# A minibinder against a Streptomyces VOC family protein

The target is a VOC family protein from Streptomyces.

Target sequence: MSDIEATATRFTSLGAQIVVAPTRVGALGHAAVALDPVGAPLSLWQPGTHTGMRLAHEPGTFAGISLLTDHPEHAAAFYRPALHWSSNPEHTEFRLPDDSTAVTGPPPGEPTAQRSLWLISFASNSPEADARRARQLGATEVRQDADGDMVLRDPTGALFGLSRHRAPSRY

Starting binder sequence: MLVFRFVEDGKVFVVFLQDGRRYQALLNQRTGVLFISSSESITDPEELRRVWEEIKELIEEALRESS

Predicted starting complex, target first:
């Protein structure tokens, strides 16, 4: 992002909690840490002069992010002005400024306590085969979506997703 | 303790263990947003600060090694 101080100010005015105010971080540039109004943690990063980039088409790499929350409409009301995201009318997905997509879904488990979190998903040529392999290593399957994407819990309790690799022109 | 690291297509991803919990963070360099994930939401600001100190070191190392 190009102005972390202005973004952090917008975050606060929109109901986020700034945990670490914008500060210089070595070669990364400047960073801040926040809790969004639905209780999901994230960090803001304004780069310095260093960037690393290459194209990724390999299976087993990053596939996407999801916000698991009971309050997708509240999240949309925050991220739209805070980070210039857009959302569909149903609040089931966000379009980010780099044309990537984040989807929303229900949090796993019982409707108790704070439940909103970001889910990070990995790309897979076969989510079903990778999930079977993960279960052999002690993971448990939490759910499978209609598109065949899967949410699992590793042996330490952490959630992760498996998504079938998709062509770059989607969303 | 670092478990996994990946740098590709303007994204930096790290997975690490700290205090018996697994954390993961994904930086999108194009948007300037870093997502932080664990087994449950991190709502305690002191825990988030401690986790952030580790994340920034791991991200900085990953970017230095891939450039």
């Amino acid at each position: 992002m190009s102005d972390i101080e202005a973004t952090a100010t917008r975050f606060t005015s929109l109901g986020a909690q700034i945990v670490v105010a914008p500060t210089r971080v070595g070669a990364l540039g400047h960073a801040a840490v926040a809790l969004d109004p639905v209780g999901a943690p994230l960090s803001l990063w304004q780069p310095g002069t260093h960037t690393g980039m290459r194209l990724a088409h390999e299976p087993g790499t990053f596939a996407g992010i999801s916000l698991l929350t009971d309050h997708p409409e509240h999240a949309a009301a925050f991220y739209r002005p805070a980070l210039h995201w857009s959302s569909n009318p149903e609040h089931t997905e966000f379009r980010l400024p780099d044309d990537s997509t984040a989807v929303t879904g229900p949090p796993p488990g019982e409707p108790t306590a704070q439940r909103s979190l970001w889910l990070i998903s990995f790309a897979s040529n076969s989510p079903e085969a990778d999930a079977r392999r993960a279960r052999q290593l002690g993971a448990t399957e939490v759910r499978q979506d209609a598109d065949g994407d899967m949410v699992l819990r590793d042996p330490t309790g952490a959630l992760f997703g498996l998504s079938r690799h998709r062509a770059p022109s989607r969303y | 303790m670092l478990v996994f690291r990946f740098v590709e297509d303007g994204k930096v991803f790290v997975v690490f263990l700290q205090d018996g919990r697994r954390y993961q963070a994904l930086l999108n360099q194009r948007t300037g947003v870093l997502f932080i994930s664990s087994s449950e939401s991190i709502t305690d600001p002191e825990e988030l600060r401690r986790v952030w100190e580790e994340i920034k070191e791991l991200i900085e190392e990953a970017l230095r090694e891939s450039s």

All structures and binding effects described here come from computation, not from measurement.

## The binder's turn and helix

The first mutant carried Q29→R, in the turn between the binder's third and fourth strands, where the glutamine had only grazed the target's H50, T51 and G52. The swap was predicted to be neutral. The arginine lay against the target's W45 and hydrogen-bonded to the backbone of T51, but these contacts brought no clear gain, perhaps because fixing a flexible side chain has its own cost. Q29 was kept.

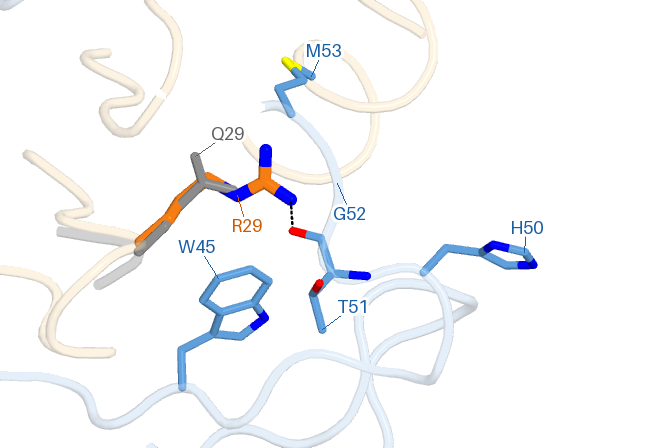
Q29→R near the target's W45, T51 and G52, with the old side chain in gray, the new one in orange and target residues in blue. In every panel, a dashed line is a polar contact in that particular model; a bond that most other predictions lack is treated as absent in the text.

L48→Q replaced a leucine of the binder's helix that nestled among the target's V19, V33, L35 and P41. Predicted binding was weaker, and the leucine stayed. The mutant could not be placed reliably on the target, so its contacts are unknown. A polar amide would probably be a poor fit for this hydrophobic patch, which offers little to replace its bonds to water.

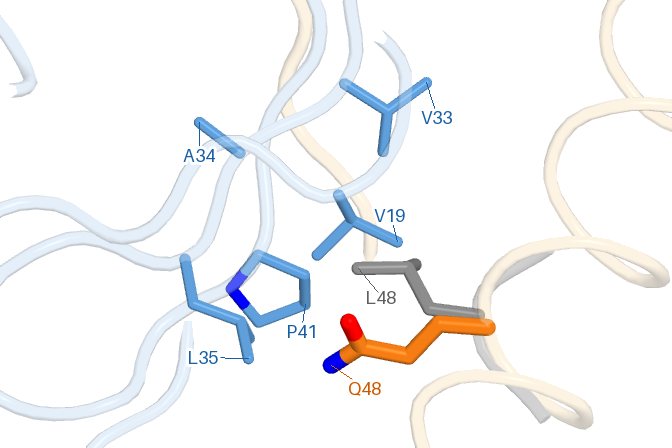
L48→Q, with the mutant laid onto the earlier design's pose, beside the target's V19, V33, L35 and P41.

Farther along the helix, E60→M changed a glutamate that rested on the target's L28. This was predicted to strengthen binding, and the mutant became the best design so far. Methionine reached both V25 and L28 of the target, and its flexible, nonpolar chain may have fitted them better than glutamate did. The binder's V7 and L63 also gained contacts, with the target's L55 and M53, so the benefit need not have been purely local.

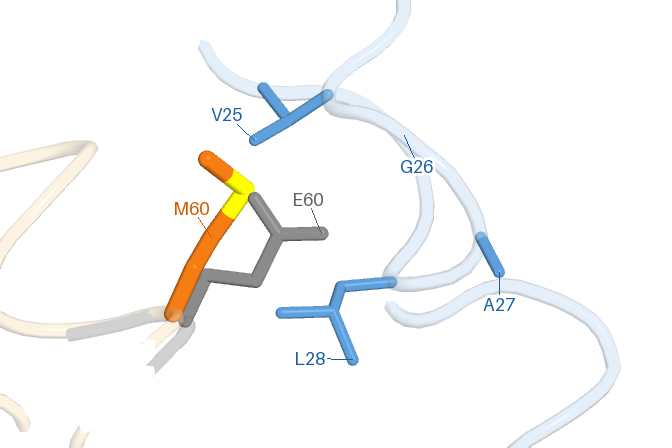
E60→M beside the target's V25, G26, A27 and L28.

## Near the target's F62 and D98

With M60 in place, F6→R was tried in the binder's first strand, where the phenylalanine leaned on the target's F62. The predicted effect was positive, and R6 was carried forward. Arginine gave up the aromatic contact and hydrogen-bonded to the target's T61, while the binder's E8 met G60 and its L26 met I120. This loop of the target may be served as well by a polar partner as by a ring, with the small shifts nearby adding to the gain.

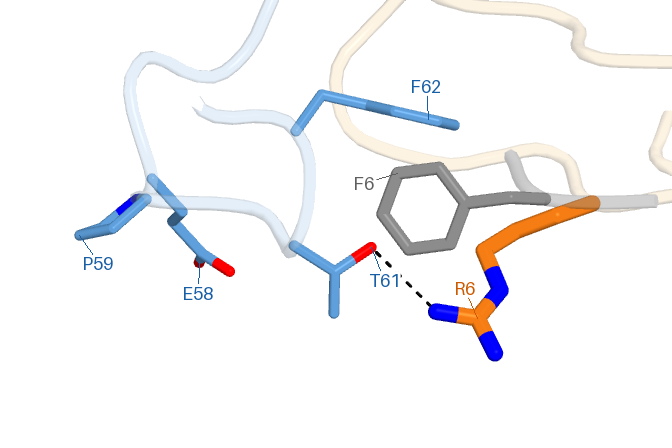
F6→R with the target's E58, P59, T61 and F62.

R30→H altered the binder's turn again, at an arginine lying against the target's D98. Predicted binding was essentially unchanged, and the swap was not retained. Histidine made only glancing contact with the target's M53, L55 and D98. The arginine's contact therefore seemed to contribute little, despite the opposite charges.

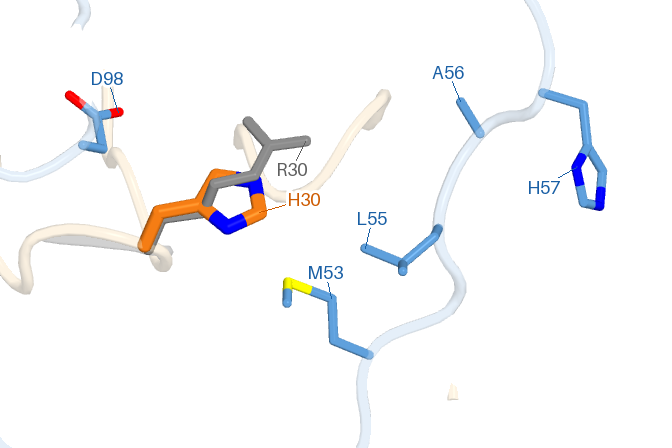
R30→H near the target's M53, L55 and D98.

In the binder's second strand, F13→M replaced a ring that touched the target's F62, I120 and F122. The swap was predicted to strengthen binding greatly, giving a new best design so far. Methionine kept only the F122 contact, but other binder residues gained: S37 met the target's I120, S38 paired backbone to backbone with L159, and E40 formed a salt bridge with R153. The binder's I36 meanwhile lost its hold on the target's P41. A slimmer, more flexible side chain probably let the binder settle toward R153 and L159.

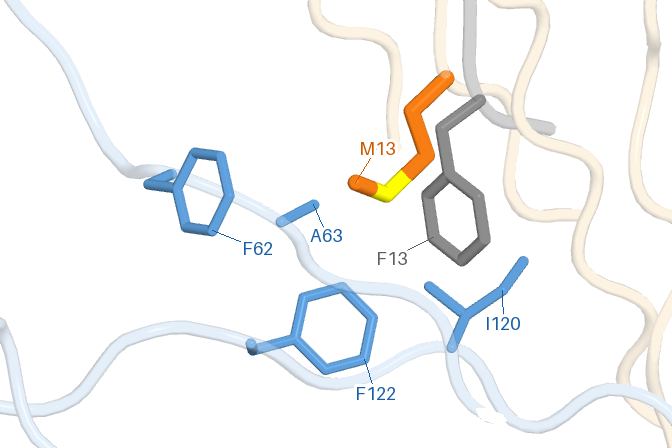
F13→M among the target's F62, A63, I120 and F122.

## The binder's third and fourth strands and the adjoining loop

The next mutant added S39→A to the design bearing R6, M13 and M60. This serine, in the loop after the binder's fourth strand, lightly brushed the target's R153, G157, A158 and L159. Predicted binding was much weaker, and the swap was dropped. Alanine sat against the target's G157, but the binder's S38 lost its pairing with L159, and its R22 lost a backbone hydrogen bond to T156. The serine may have mattered more for the loop's shape than for any direct contact.

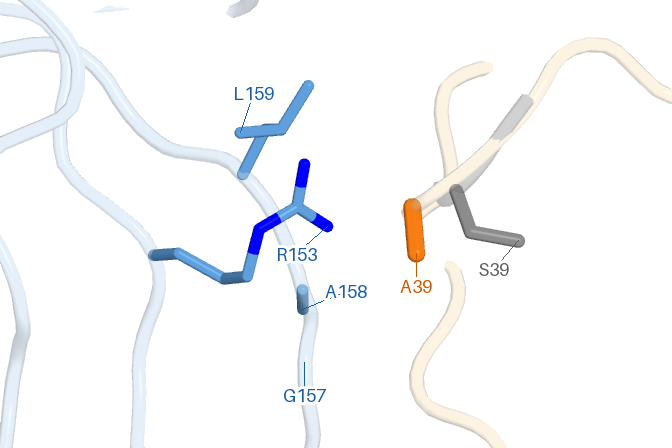
S39→A beside the target's R153, G157, A158 and L159.

R21→H changed a residue of the binder's third strand that only skimmed the target's T156. It was predicted to be deleterious. Histidine found no lasting partner on the target, and the binder's bonds from R22 to T156 and from S38 to L159 disappeared. The arginine, which was kept, may have helped to position its neighbor R22.

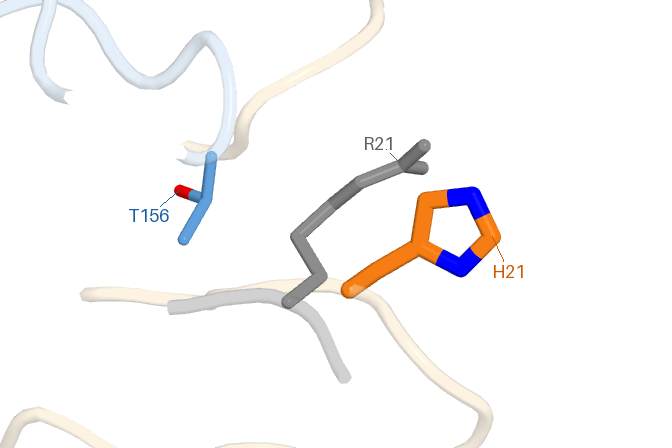
R21→H near the target's T156.

F35→V shrank a side chain of the binder's fourth strand that lay among the target's I65, W85 and W118. The predicted effect was negative, so F35 remained. Valine still touched the target's I65 and W118 and added I120, but it no longer reached W85, and the binder's S37 lost its hydrogen bond to the backbone of W118. Although valine suits a strand, it was probably too small to fill this aromatic pocket.

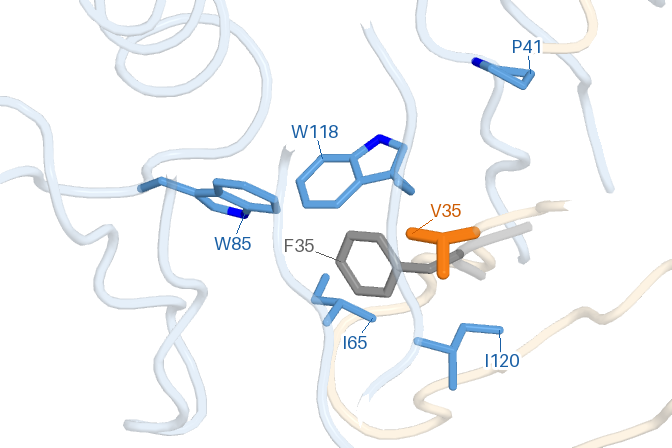
F35→V among the target's I65, W85, W118 and I120.

S39→Q returned to the binder's loop serine and its faint contacts with the target's R153 and G157 to L159. It was predicted to weaken binding sharply and was discarded. The new residue touched the target's G157 and hydrogen-bonded to R153 through its own backbone, yet the binder lost the S38 pairing with L159 and the E40 salt bridge with R153. Since both a small nonpolar and a longer polar replacement fared badly, the loop seemed to need serine's combination of small size and a hydroxyl.

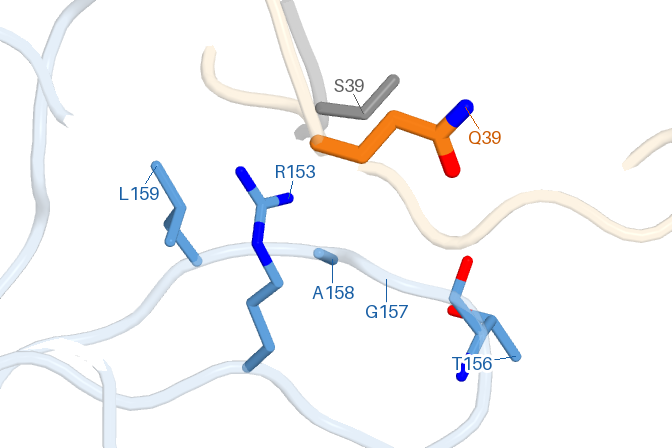
S39→Q with the target's R153, T156, G157, A158 and L159.

At the start of the binder's fourth strand, G32→F put a ring on a glycine whose backbone was hydrogen-bonded to that of the target's W45. Predicted binding was weaker, and the glycine stayed. The backbone bond survived, and the ring lay against the target's W45 and P47. However, the binder's R22, S38 and E40 lost their polar links to T156, L159 and R153. Added bulk at this end of the strand may have tilted the other end away.

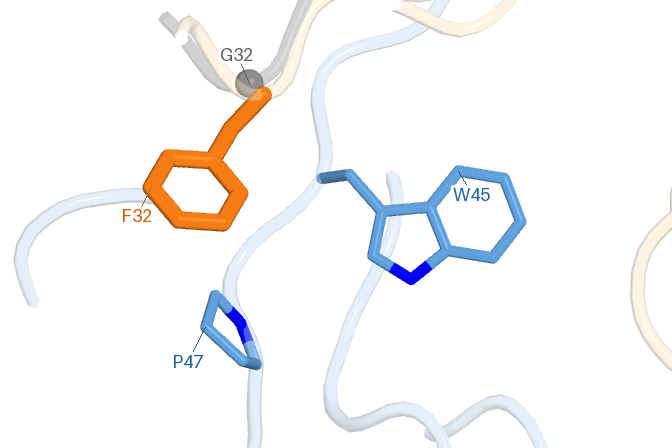
G32→F beside the target's W45 and P47.

R21→T tried another replacement for the binder arginine at the fringe of the target's T156. The swap was predicted to weaken binding and was set aside. Like histidine, threonine made no persistent contact, and the neighboring R22 again lost its backbone bond to the target's T156. Arginine's length or charge may have supported this part of the binder, though its own faint contact does not reveal how.

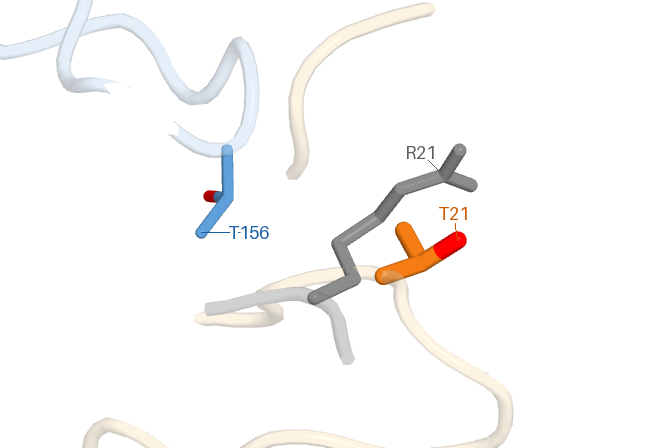
R21→T near the target's T156.

V33→L lengthened a side chain in the binder's fourth strand that had been in slight contact with the target's L42, S43 and L83. The predicted effect was strongly negative, and valine was retained. Leucine pressed against the target's L83 and W85, while the binder's R22, S38 and E40 again lost their bonds to T156, L159 and R153. The longer side chain probably acted as a wedge, improving local contact at the expense of the overall fit.

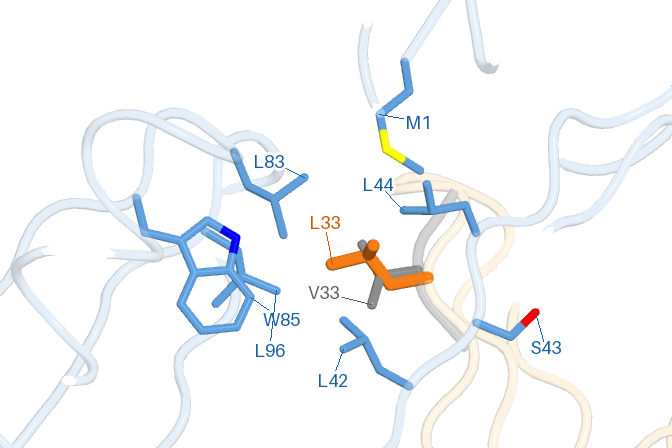
V33→L among the target's L42, S43, L83 and W85.

## The helix and the margins of the interface

M60→D revisited the binder's helix, where the methionine now rested on the target's V25 and W45. The swap was predicted to be neutral, and M60 was left in place. Aspartate only brushed the target's V25, G26 and W45. This argues against reading the earlier gain from E60→M as simple removal of a negative charge. Glutamate in particular may have fitted poorly, or the position may have mattered less once R6 and M13 were present.

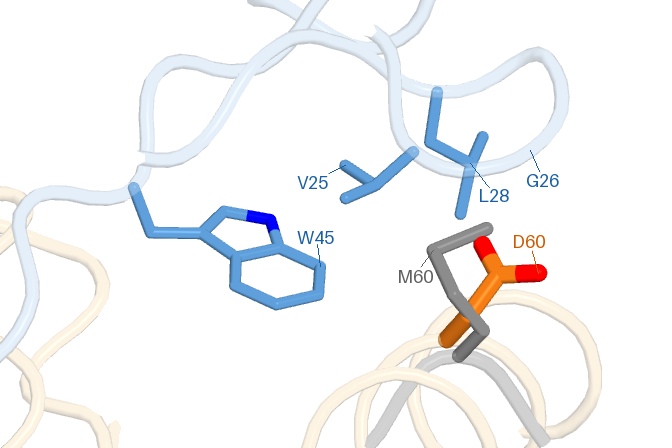
M60→D near the target's V25, G26, L28 and W45.

I42→V trimmed a residue in the loop leading to the binder's helix, where isoleucine lay against the target's P41. Predicted binding was weaker, so I42 stayed. Valine kept only a light touch on the target's L35 and P41, and the binder's R22 and S38 lost their backbone bonds to T156 and L159. Isoleucine's extra carbon probably helped to seat the loop.

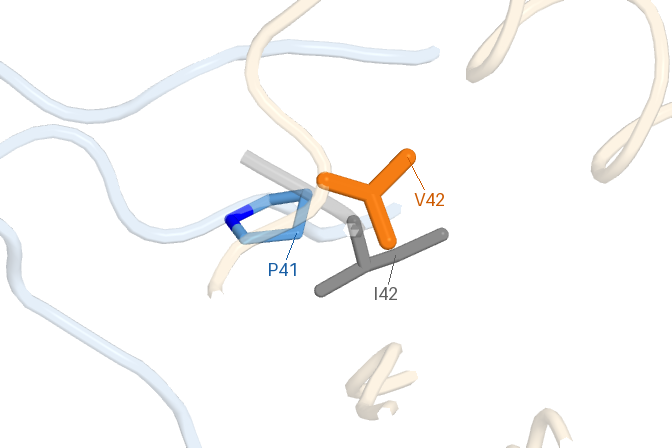
I42→V beside the target's P41.

In the binder's first strand, E8→L replaced a glutamate that scarcely reached the target's F62. It was predicted to be deleterious and was not kept. Leucine made firmer contact with the target's F62, but the binder's R22 drew away from D154 and T156, and its R30 from L55. The added nonpolar contact apparently did not make up for these losses.

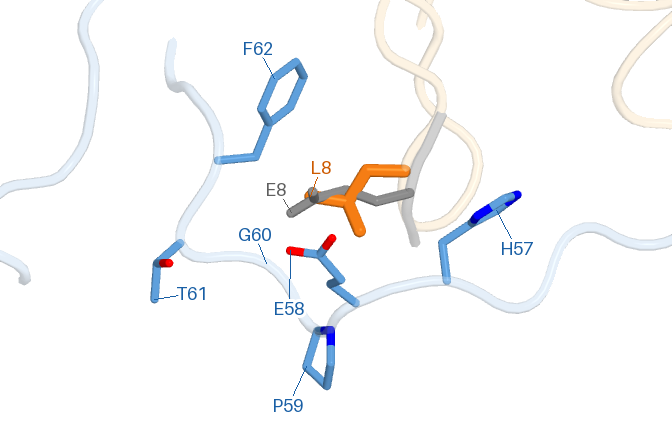
E8→L with the target's P59, G60, T61 and F62.

E8→V placed a shorter, branched side chain at the same binder position on the edge of the target's F62. Here too the predicted effect was negative, and glutamate remained. Valine touched the target's F62, while the binder's links to T156, L159 and R153 were lost. Both hydrophobic replacements suggest that closer contact with F62 came at the cost of a better seating elsewhere.

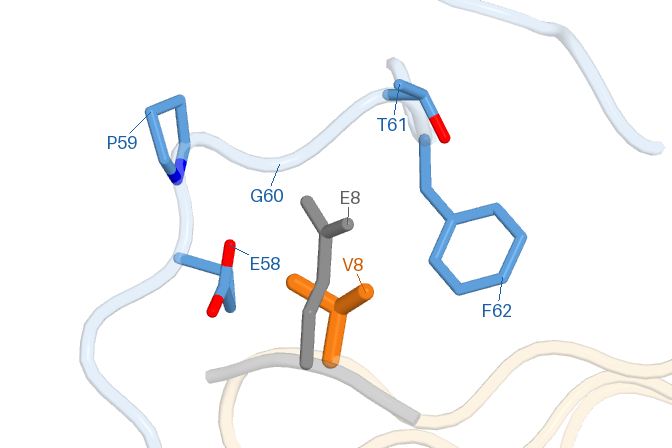
E8→V with the target's P59, G60, T61 and F62.

Q24→E introduced a charge in the binder's third strand, where glutamine lay against the target's I120 and hydrogen-bonded to the backbone of L159. The swap was predicted to weaken binding and was dropped. Glutamate retained only slight contact with either residue, and the binder's S37 and S38 also let go of I120 and L159. Glutamine's amide can donate a hydrogen bond to a backbone carbonyl and a carboxylate cannot, which probably explains the loss.

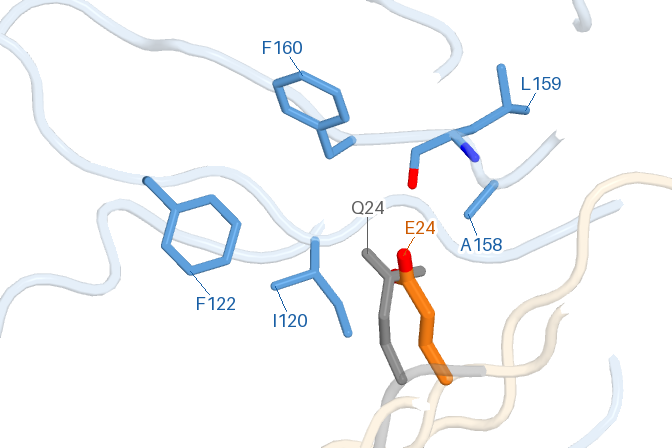
Q24→E among the target's I120, F122, A158, L159 and F160.

## What the target asks of a binder

The best design overall carried E60→M, F6→R and F13→M, and its predicted binding was much stronger than that of the starting design. Its interface was modelled with confidence, although R6 no longer held a steady contact in it.

Final binder sequence: MLVFRRVEDGKVMVVFLQDGRRYQALLNQRTGVLFISSSESITDPEELRRVWEEIKELIMEALRESS

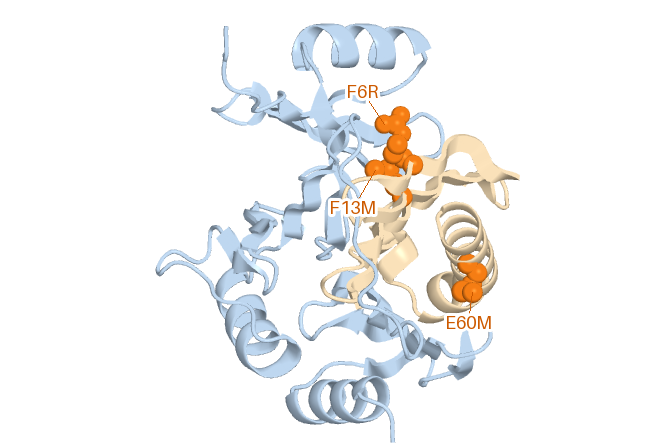
The final complex, with the target in pale blue, the binder in pale orange and the side chains that differ from the start as orange spheres.

The predictions favored a binder whose fourth strand paired with the target's backbone, through G32 to W45 and L34 to S43, with the large aromatic F35 among the target's I65, W85 and W118. The binder's helix supplied a hydrophobic face, with L48 on the target's V19, V33, L35 and P41 and, though untested by swaps, W52 beside V20, A31 and W45. Isoleucine was preferred to valine at binder position 42, and flexible methionine to phenylalanine at position 13, facing the target's F122.

They also favored an intact polar network along the target's R153 to L159. It relied on the binder's R22 for D154 and T156, the amide of Q24 and the backbone of S38 for L159, and the acid of E40 for R153. S39 and R21 appeared to support it while making little contact themselves. Binder positions 29, 30 and 60 were more tolerant.

The swaps to avoid, by these predictions, were added bulk at binder positions 32 and 33, a polar residue at 48, a small one at 35, an acid at 24, hydrophobic residues at 8, and replacement of S39 or R21. A new local contact was generally a poor trade when it came with the loss of that polar network.